The target is nicotinate-nucleotide adenylyltransferase from Zhouia amylolytica.

Target sequence: MKTFIFGLVFLGFTNLTAAQEVIASVNYDNSSFKSELTTPLKNSEYLSNFDTKNVSEVISDFQKYVANYDLANAKIYTSEDPSIYHISFSEGNNRVEATYNQEGALISCIEKYENVRLPLTISSKIARQYPDWEFNKVHCTIKYVKNSDAIIAYEVAIKKDSKRKTVKYTL

Starting binder: MLSEEEKREIFLEILNFLIEEGIREAAEAGIELGEEERAAILAEAIRQAEEIFPSAVRDAERSKARRTGEAGKLKVDVERTPV

The two are predicted to dock like this:
């Protein structure tokens, strides 16, 4: 069974000791989850649609902010009149248009992200289907409605020499 | 530009993704995972990771380069509609 597995790993790393330390750290005990005493998550139905297989960390972090938005402290919030709240979030290349009910539950949202990292689910498909093509631009759109699965769509502009192509993936 | 540590983290991320994929495929095929089967999954994952790694690094570098700059200011606009 002795193969050249370590030889292939070393081609990706210039130092045997560093490669072994990185591999060992991946197998490290996950006792850090005692820190689950961090902020409780709101809107868990919304957040349950997402993981590292379909969104990047940049997207996930922005979604957590939206999910845990403190609606009750907004200036125009009122508990006296039944209302729906439309909130526009923007930060650089991140844009979310969200609709909350009076209790702060997400009714729906539309999210748009520019030039985020592709999840490996998508990037590996592109690397296999279009070898030697470069990623030029990435656009991610997410649509969510309460009690429904989110729709996650990626538009990826790729290029090779003078050739250009846009490929689309819905998750 | 990504540091060597960042590149190493990407490689491990790819490797982990491919190992999980190989484990799932073995389970779907009814293959029991002994020492020999796990070694084969790892070897194939390393081979595929070497193929994917350059593209993944370029994607990460592109994302970092294109998102550097004015990404820091959060704006929140709230509108209330009575029901």
């Amino acid at each position: 069974m002795k193969t050249f597995i370590f030889g292939l790993v070393f081609l990706g790393f210039t130092n045997l000791t560093a490669a072994q330390e990185v591999i060992a750290s991946v197998n490290y005990d996950n006792s850090s989850f005692k820190s689950e005493l961090t902020t409780p998550l709101k809107n868990s139905e919304y957040l349950s649609n997402f993981d590292t297989k379909n969104v990047s960390e940049v997207i996930s972090d922005f979604q957590k902010y939206v999910a845990n938005y403190d609606l009750a402290n907004a200036k125009i919030y009122t508990s006296e009149d039944p209302s729906i709240y439309h909130i526009s979030f923007s930060e650089g290349n991140n844009r979310v248009e969200a609709t909350y009910n009076q209790e702060g539950a997400l009714i729906s949202c539309i999210e748009k992200y520019e030039n985020v990292r592709l999840p490996l689910t998508i990037s590996s498909k592109i690397a296999r289907q279009y070898p030697d093509w470069e990623f030029n631009k990435v656009h991610c759109t997410i649509k969510y409605v309460k009690n429904s699965d989110a729709i996650i769509a990626y538009e990826v502009a790729i290029k090779k020499d003078s050739k250009r192509k846009t490929v689309k993936y819905t998750l | 530009m990504l540091s060597e540590e960042e590149k190493r983290e990407i490689f491990l991320e790819i490797l982990n993704f491919l190992i999980e994929e190989g484990i799932r495929e073995a389970a779907e095929a009814g293959i029991e995972l002994g020492e020999e089967e796990r070694a084969a999954i790892l070897a194939e994952a390393i081979r595929q990771a070497e193929e994917i790694f350059p593209s993944a690094v370029r994607d990460a570098e592109r994302s970092k380069a294109r998102r550097t700059g004015e990404a820091g200011k959060l704006k929140v606009d709230v509108e209330r509609t009575p029901v």

All structures and binding outcomes here are computed, not measured.

The first round changes the binder's arginine 8 to tyrosine and leucine 74 to histidine, and predicted binding worsens sharply against the starting design, our first reference. No reliable pose emerges. Arg8 has no steady contact, whereas Leu74, on the binder's strand, rests against target Phe62, Tyr65 and Glu91. Polar histidine may suit that largely aromatic patch poorly.

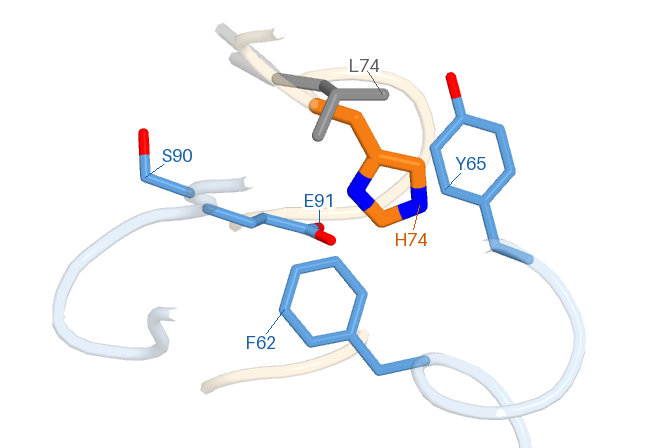
Leucine 74 to histidine near target Phe62, Tyr65 and Glu91, with the old side chain gray, the new orange and the target blue. These views use one predicted model apiece and draw its polar contacts as dashes; the text follows the consensus of the predictions, so the two can differ.

Changing glutamate 21 to histidine, arginine 67 to serine and valine 76 to glycine is predicted to reduce affinity greatly. The binder's placement becomes uncertain. In the reference, Glu21 pairs with target Arg128, Arg67 hydrogen-bonds to target Asn94 and Glu114, and Val76 lies against target Tyr69 and Phe89. All are at risk, and glycine also tends to loosen strands.

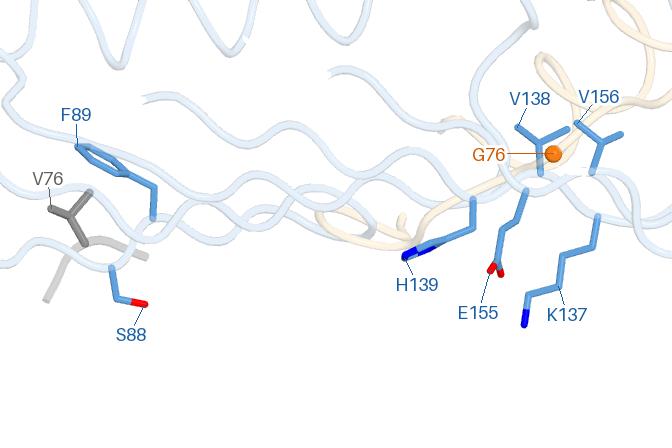
Valine 76 to glycine, overlaid on the earlier pose near target Ser88 and Phe89.

With arginine 47 to valine, aspartate 77 to tyrosine and valine 78 to tryptophan, computed affinity declines. Position 47 still has no steady partner, and 77 keeps its backbone bond to target Ser88. Trp78 retains target Ile76 and Ile87 but trades Ala74 for Lys75, perhaps because of its bulk. Binder Arg66 also loses its bond to the target's Asn136 backbone.

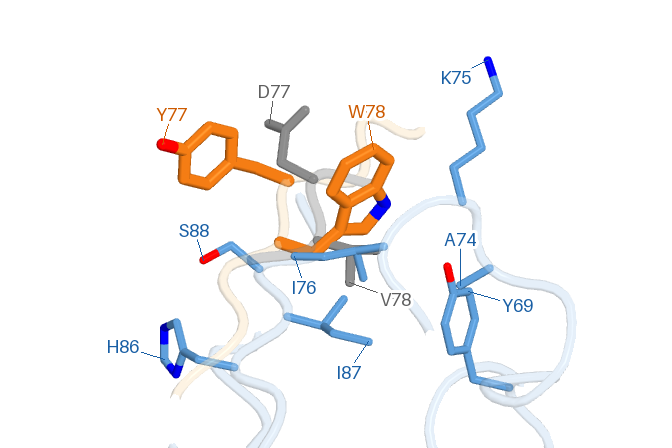
Valine 78 to tryptophan and aspartate 77 to tyrosine, near target Ile76, Ile87 and Ser88.

The predicted outcome of leucine 18 to methionine, glutamate 20 to leucine and arginine 66 to leucine is a loss. Positions 18 and 20 only graze the target, before and after. Leu66 still meets target Asn115 but cannot supply arginine's hydrogen bonds to Asn136. The pose moves, and binder Glu21 loses its salt bridge to target Arg128.

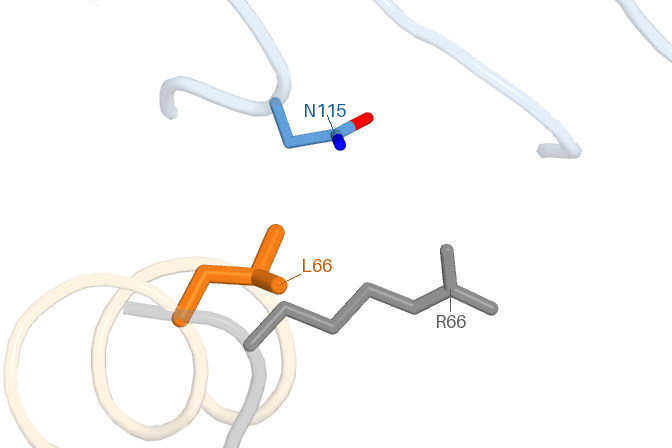
Arginine 66 to leucine beside target Asn115, with the old binder overlaid on the new pose.

Next come isoleucine 46 to leucine, valine 76 to aspartate and valine 78 to tyrosine, and modelled binding worsens greatly. There is no dependable pose to inspect. Swapping Ile46, which touches target Leu8, is conservative. Both valines, however, occupy hydrophobic sites, where burying a charge or fitting a large ring is probably costly.

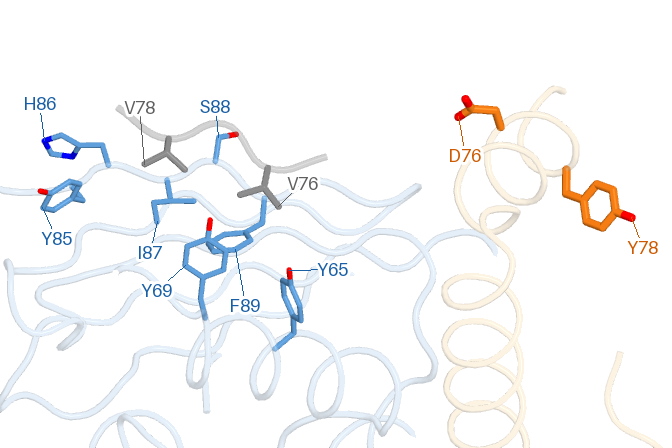
Valine 78 to tyrosine and valine 76 to aspartate, on the earlier pose near target Tyr69, Ile87 and Phe89.

Changing isoleucine 10 to glutamine, alanine 60 to tryptophan and lysine 75 to glutamine is predicted to weaken affinity severely. The complex cannot be modelled with confidence. In the reference, Ile10 brushes target Arg117 and Ala60 sits against it, so tryptophan may crowd that spot. Lys75 bonds to target Ser90 through its backbone, which glutamine could also do.

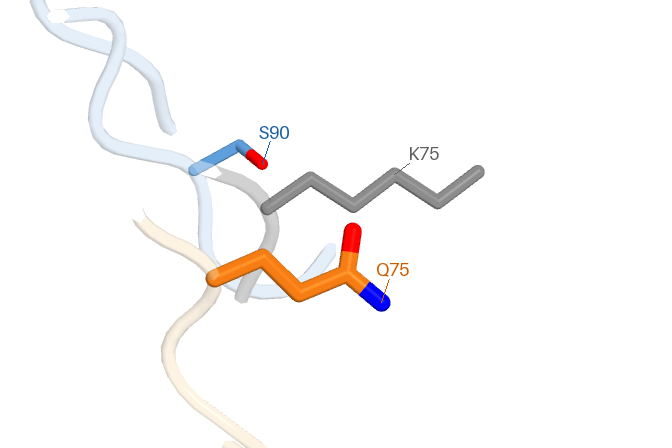
Lysine 75 to glutamine beside target Ser90.

With arginine 62 to glutamate, serine 63 to alanine and lysine 73 to proline, computed affinity improves, and this becomes the reference. Positions 62 and 63, on the second helix, give up hydrogen bonds to the target backbone at Asn115 to Arg117 and now lightly touch target Val58. On the first helix, Leu18 and Glu21 gain contacts with target Ser124. Pro73, like the lysine, only skims target Ser90 and Glu91, but may stiffen the loop before the strand.

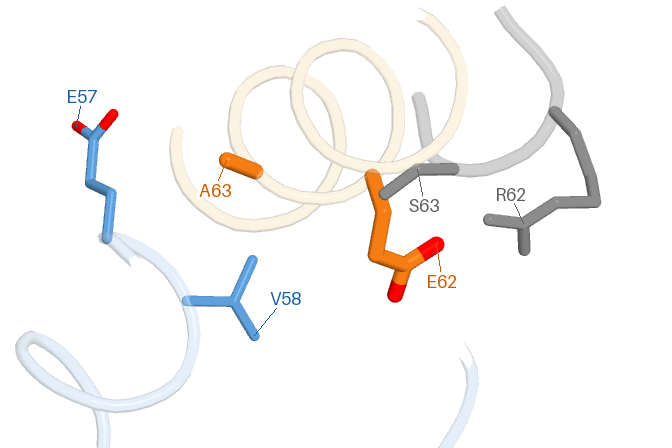
Arginine 62 to glutamate and serine 63 to alanine near target Glu57 and Val58, overlaid in the new pose.

The expected result of phenylalanine 17 to leucine, valine 78 to leucine and proline 82 to phenylalanine is a large loss. No trustworthy pose remains. Phe17 normally covers target Leu120 and Thr121, Val78 fits against target Ala74, Ile76 and Ile87, and Pro82 makes little contact. The replacements are all nonpolar, so shape may matter as much as hydrophobicity.

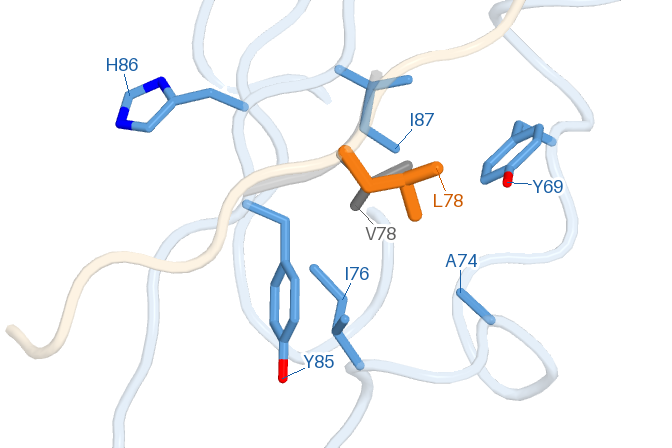
Valine 78 to leucine among target Ala74, Ile76 and Ile87.

For glutamate 21 to tyrosine and alanine 63 to valine, predicted binding is much worse. The binder finds no convincing placement. Tyrosine removes the charge from a position that hydrogen-bonds to target Ser124 and forms a salt bridge with Arg128. Valine, branched and less suited to helices than alanine, may also sit awkwardly near target Glu57 and Val58.

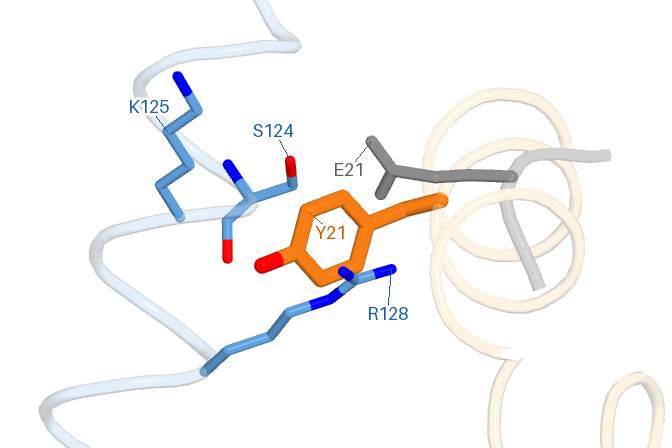
Glutamate 21 to tyrosine, on the earlier pose near target Ser124 and Arg128.

Changing aspartate 59 to asparagine, leucine 74 to arginine and glutamate 79 to valine is predicted to reduce affinity steeply. Position 59 moves its hydrogen bonding from the target's Arg117 backbone to those of Val116 and Leu118, while 79 keeps its backbone bond to target His86. Arg74 abandons target Phe62 and Tyr65, again suggesting that these rings prefer a nonpolar partner.

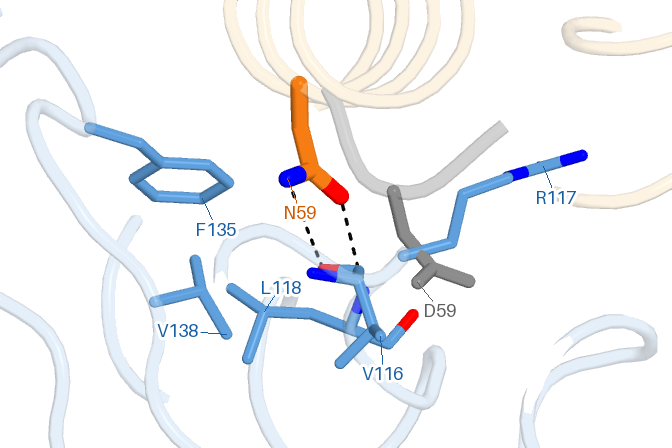
Aspartate 59 to asparagine near target Val116, Arg117 and Leu118, overlaid in the new pose.

With glutamine 48 to methionine and glutamate 50 to tyrosine, computed affinity rises, and both changes join the reference. Gln48 contacts target Ala127, while Met48 also reaches Arg128, plausibly because a flexible nonpolar chain fits well along that helix. Tyr50 rests on target Leu8, replacing glutamate's contacts with Phe6 and Gly7. Either change could account for the gain.

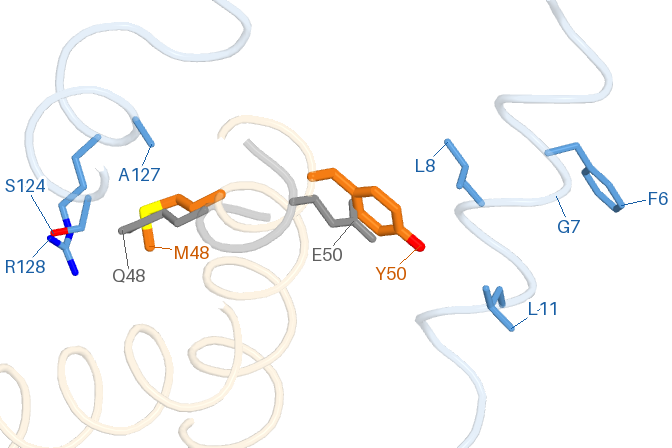
Glutamate 50 to tyrosine and glutamine 48 to methionine, with target Leu8, Ala127 and Arg128.

The modelled outcome of glutamate 25 to phenylalanine, aspartate 59 to threonine and valine 76 to isoleucine is a heavy loss. With the pose uncertain, only the old contacts offer clues. Phenylalanine cannot keep Glu25's salt bridge to target Arg128, threonine alters the residue facing target Val116 and Arg117, and isoleucine adds bulk against target Tyr69 and Phe89.

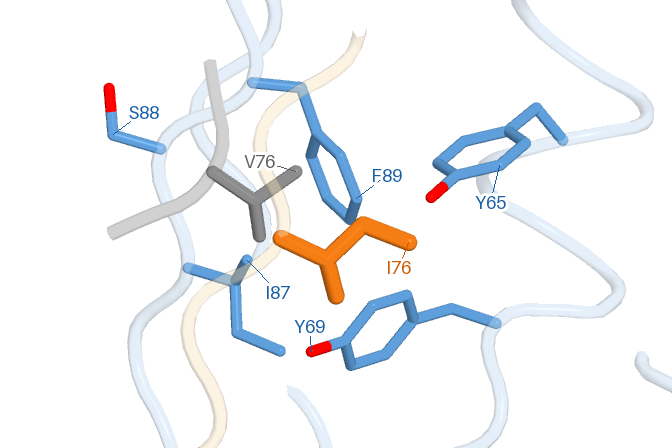
Valine 76 to isoleucine, on the earlier pose near target Tyr69 and Phe89.

The next round takes glutamate 13 to aspartate, glutamate 25 to glutamine and glutamate 62 to aspartate, and predicted binding worsens greatly. The binder shifts, and the salt bridges from position 13 to target Arg117 and from 25 to target Arg128 disappear, perhaps through shorter reach and lost charge respectively. Position 62 stays marginal.

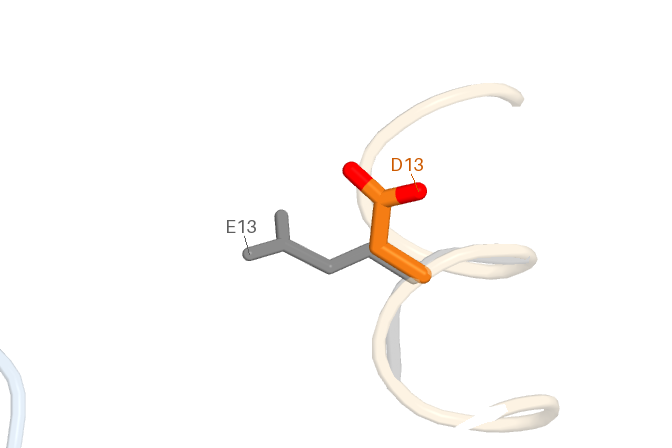
Glutamate 13 to aspartate, overlaid in the new pose, with no target residue close enough to draw.

Changing asparagine 16 to glutamate, glutamate 25 to aspartate and glutamate 51 to valine is predicted to enhance affinity, giving a new reference. Glu16 makes no steady contact. Val51 gives up glutamate's bonds to the target backbone at Asp132 and Trp133, but also removes a negative charge near Asp132, possibly relieving repulsion. The binder resettles, bringing Ile14 and Ile52 onto target Leu120 and Ala56 onto target Arg117. The salt bridges from positions 13 and 25 vanish here too, so their loss alone hardly explains the previous round.

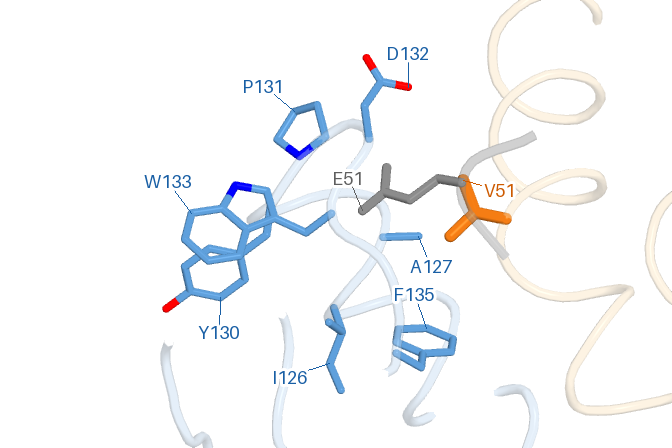
Glutamate 51 to valine near target Asp132, Trp133 and Phe135.

With arginine 67 to tyrosine, proline 73 to arginine and aspartate 77 to proline, computed affinity falls far below the reference. As the pose moves, position 67 loses its salt bridges to target Glu57 and Asp61, and 73 leaves target Tyr28. Pro77 keeps a backbone bond to target Ser88 but loses Val26. Lacking an amide hydrogen, proline generally pairs poorly in strands.

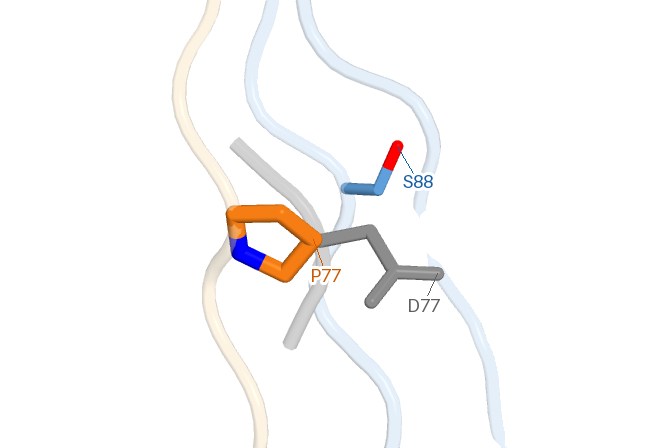
Aspartate 77 to proline beside target Ser88, overlaid in the new pose.

The predicted effect of methionine 48 to glutamine and proline 73 to lysine, both returns to starting residues, is a large loss. Gln48 keeps target Ser124 and Ala127 but not Arg128, and Lys73 leaves target Tyr28. In the altered pose, binder Leu74 loses target Asp29 and Phe33. This supports keeping Met48 and Pro73, without separating their contributions.

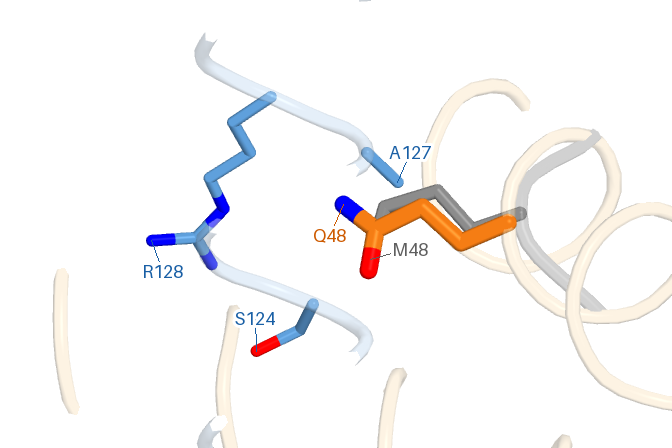
Methionine 48 to glutamine near target Ser124, Ala127 and Arg128, overlaid in the new pose.

For arginine 66 to lysine and proline 82 to histidine, modelled binding worsens sharply. Lys66 preserves the salt bridge to target Glu91 but loses both packing and a backbone bond with target Phe33, so charge alone may not suffice. His82 meets target Asp81, where proline makes only glancing contacts nearby. The binder also shifts, taking Ile14 and Ile52 off target Leu120.

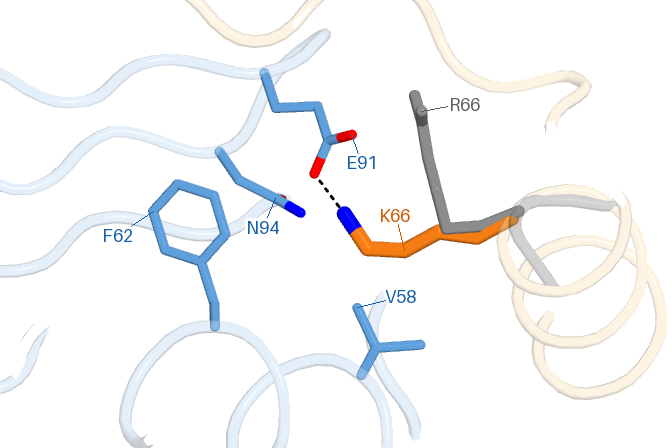
Arginine 66 to lysine near target Val58 and Glu91, overlaid in the new pose.

The best design carries Glu16, Asp25, Met48, Tyr50, Val51, Glu62, Ala63 and Pro73. It has a confidently modelled interface and is predicted to bind far better than the start.

Its sequence is: MLSEEEKREIFLEILEFLIEEGIRDAAEAGIELGEEERAAILAEAIRMAYVIFPSAVRDAEEAKARRTGEAGPLKVDVERTPV

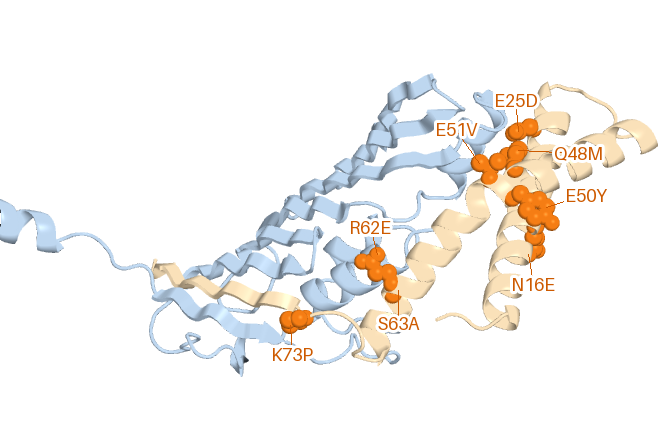
The whole final complex, with the target pale blue, the binder pale orange and side chains that differ from the start as orange spheres.

The predictions favor a binder strand that pairs its backbone with target Ile84 to Ser90 on one side and Ile23 to Asp29 on the other. Its packing positions appear to need modest nonpolar side chains: Leu74 against target Phe62 and Tyr65, Val76 against target Tyr69 and Phe89, and Val78 against target Ile76 and Ile87. Just before the strand, proline is favored at 73, beside target Tyr28.

On the helices, the favored design places hydrophobic Ile14, Phe17 and Ile52 around target Leu120, with Met48 along target Ala127 and Arg128. Complementary charges pair binder Glu21 with target Arg128, Arg66 with target Glu91, and Arg67 with target Glu57 and Asp61. A neutral residue seems preferable at 51, near target Asp132.

The predictions argue against polar, charged or larger residues at 74, 76 and 78, against glycine at 76 or proline at 77, and against assuming that conservative swaps are harmless. Because every round combines changes, each single-position preference remains an inference.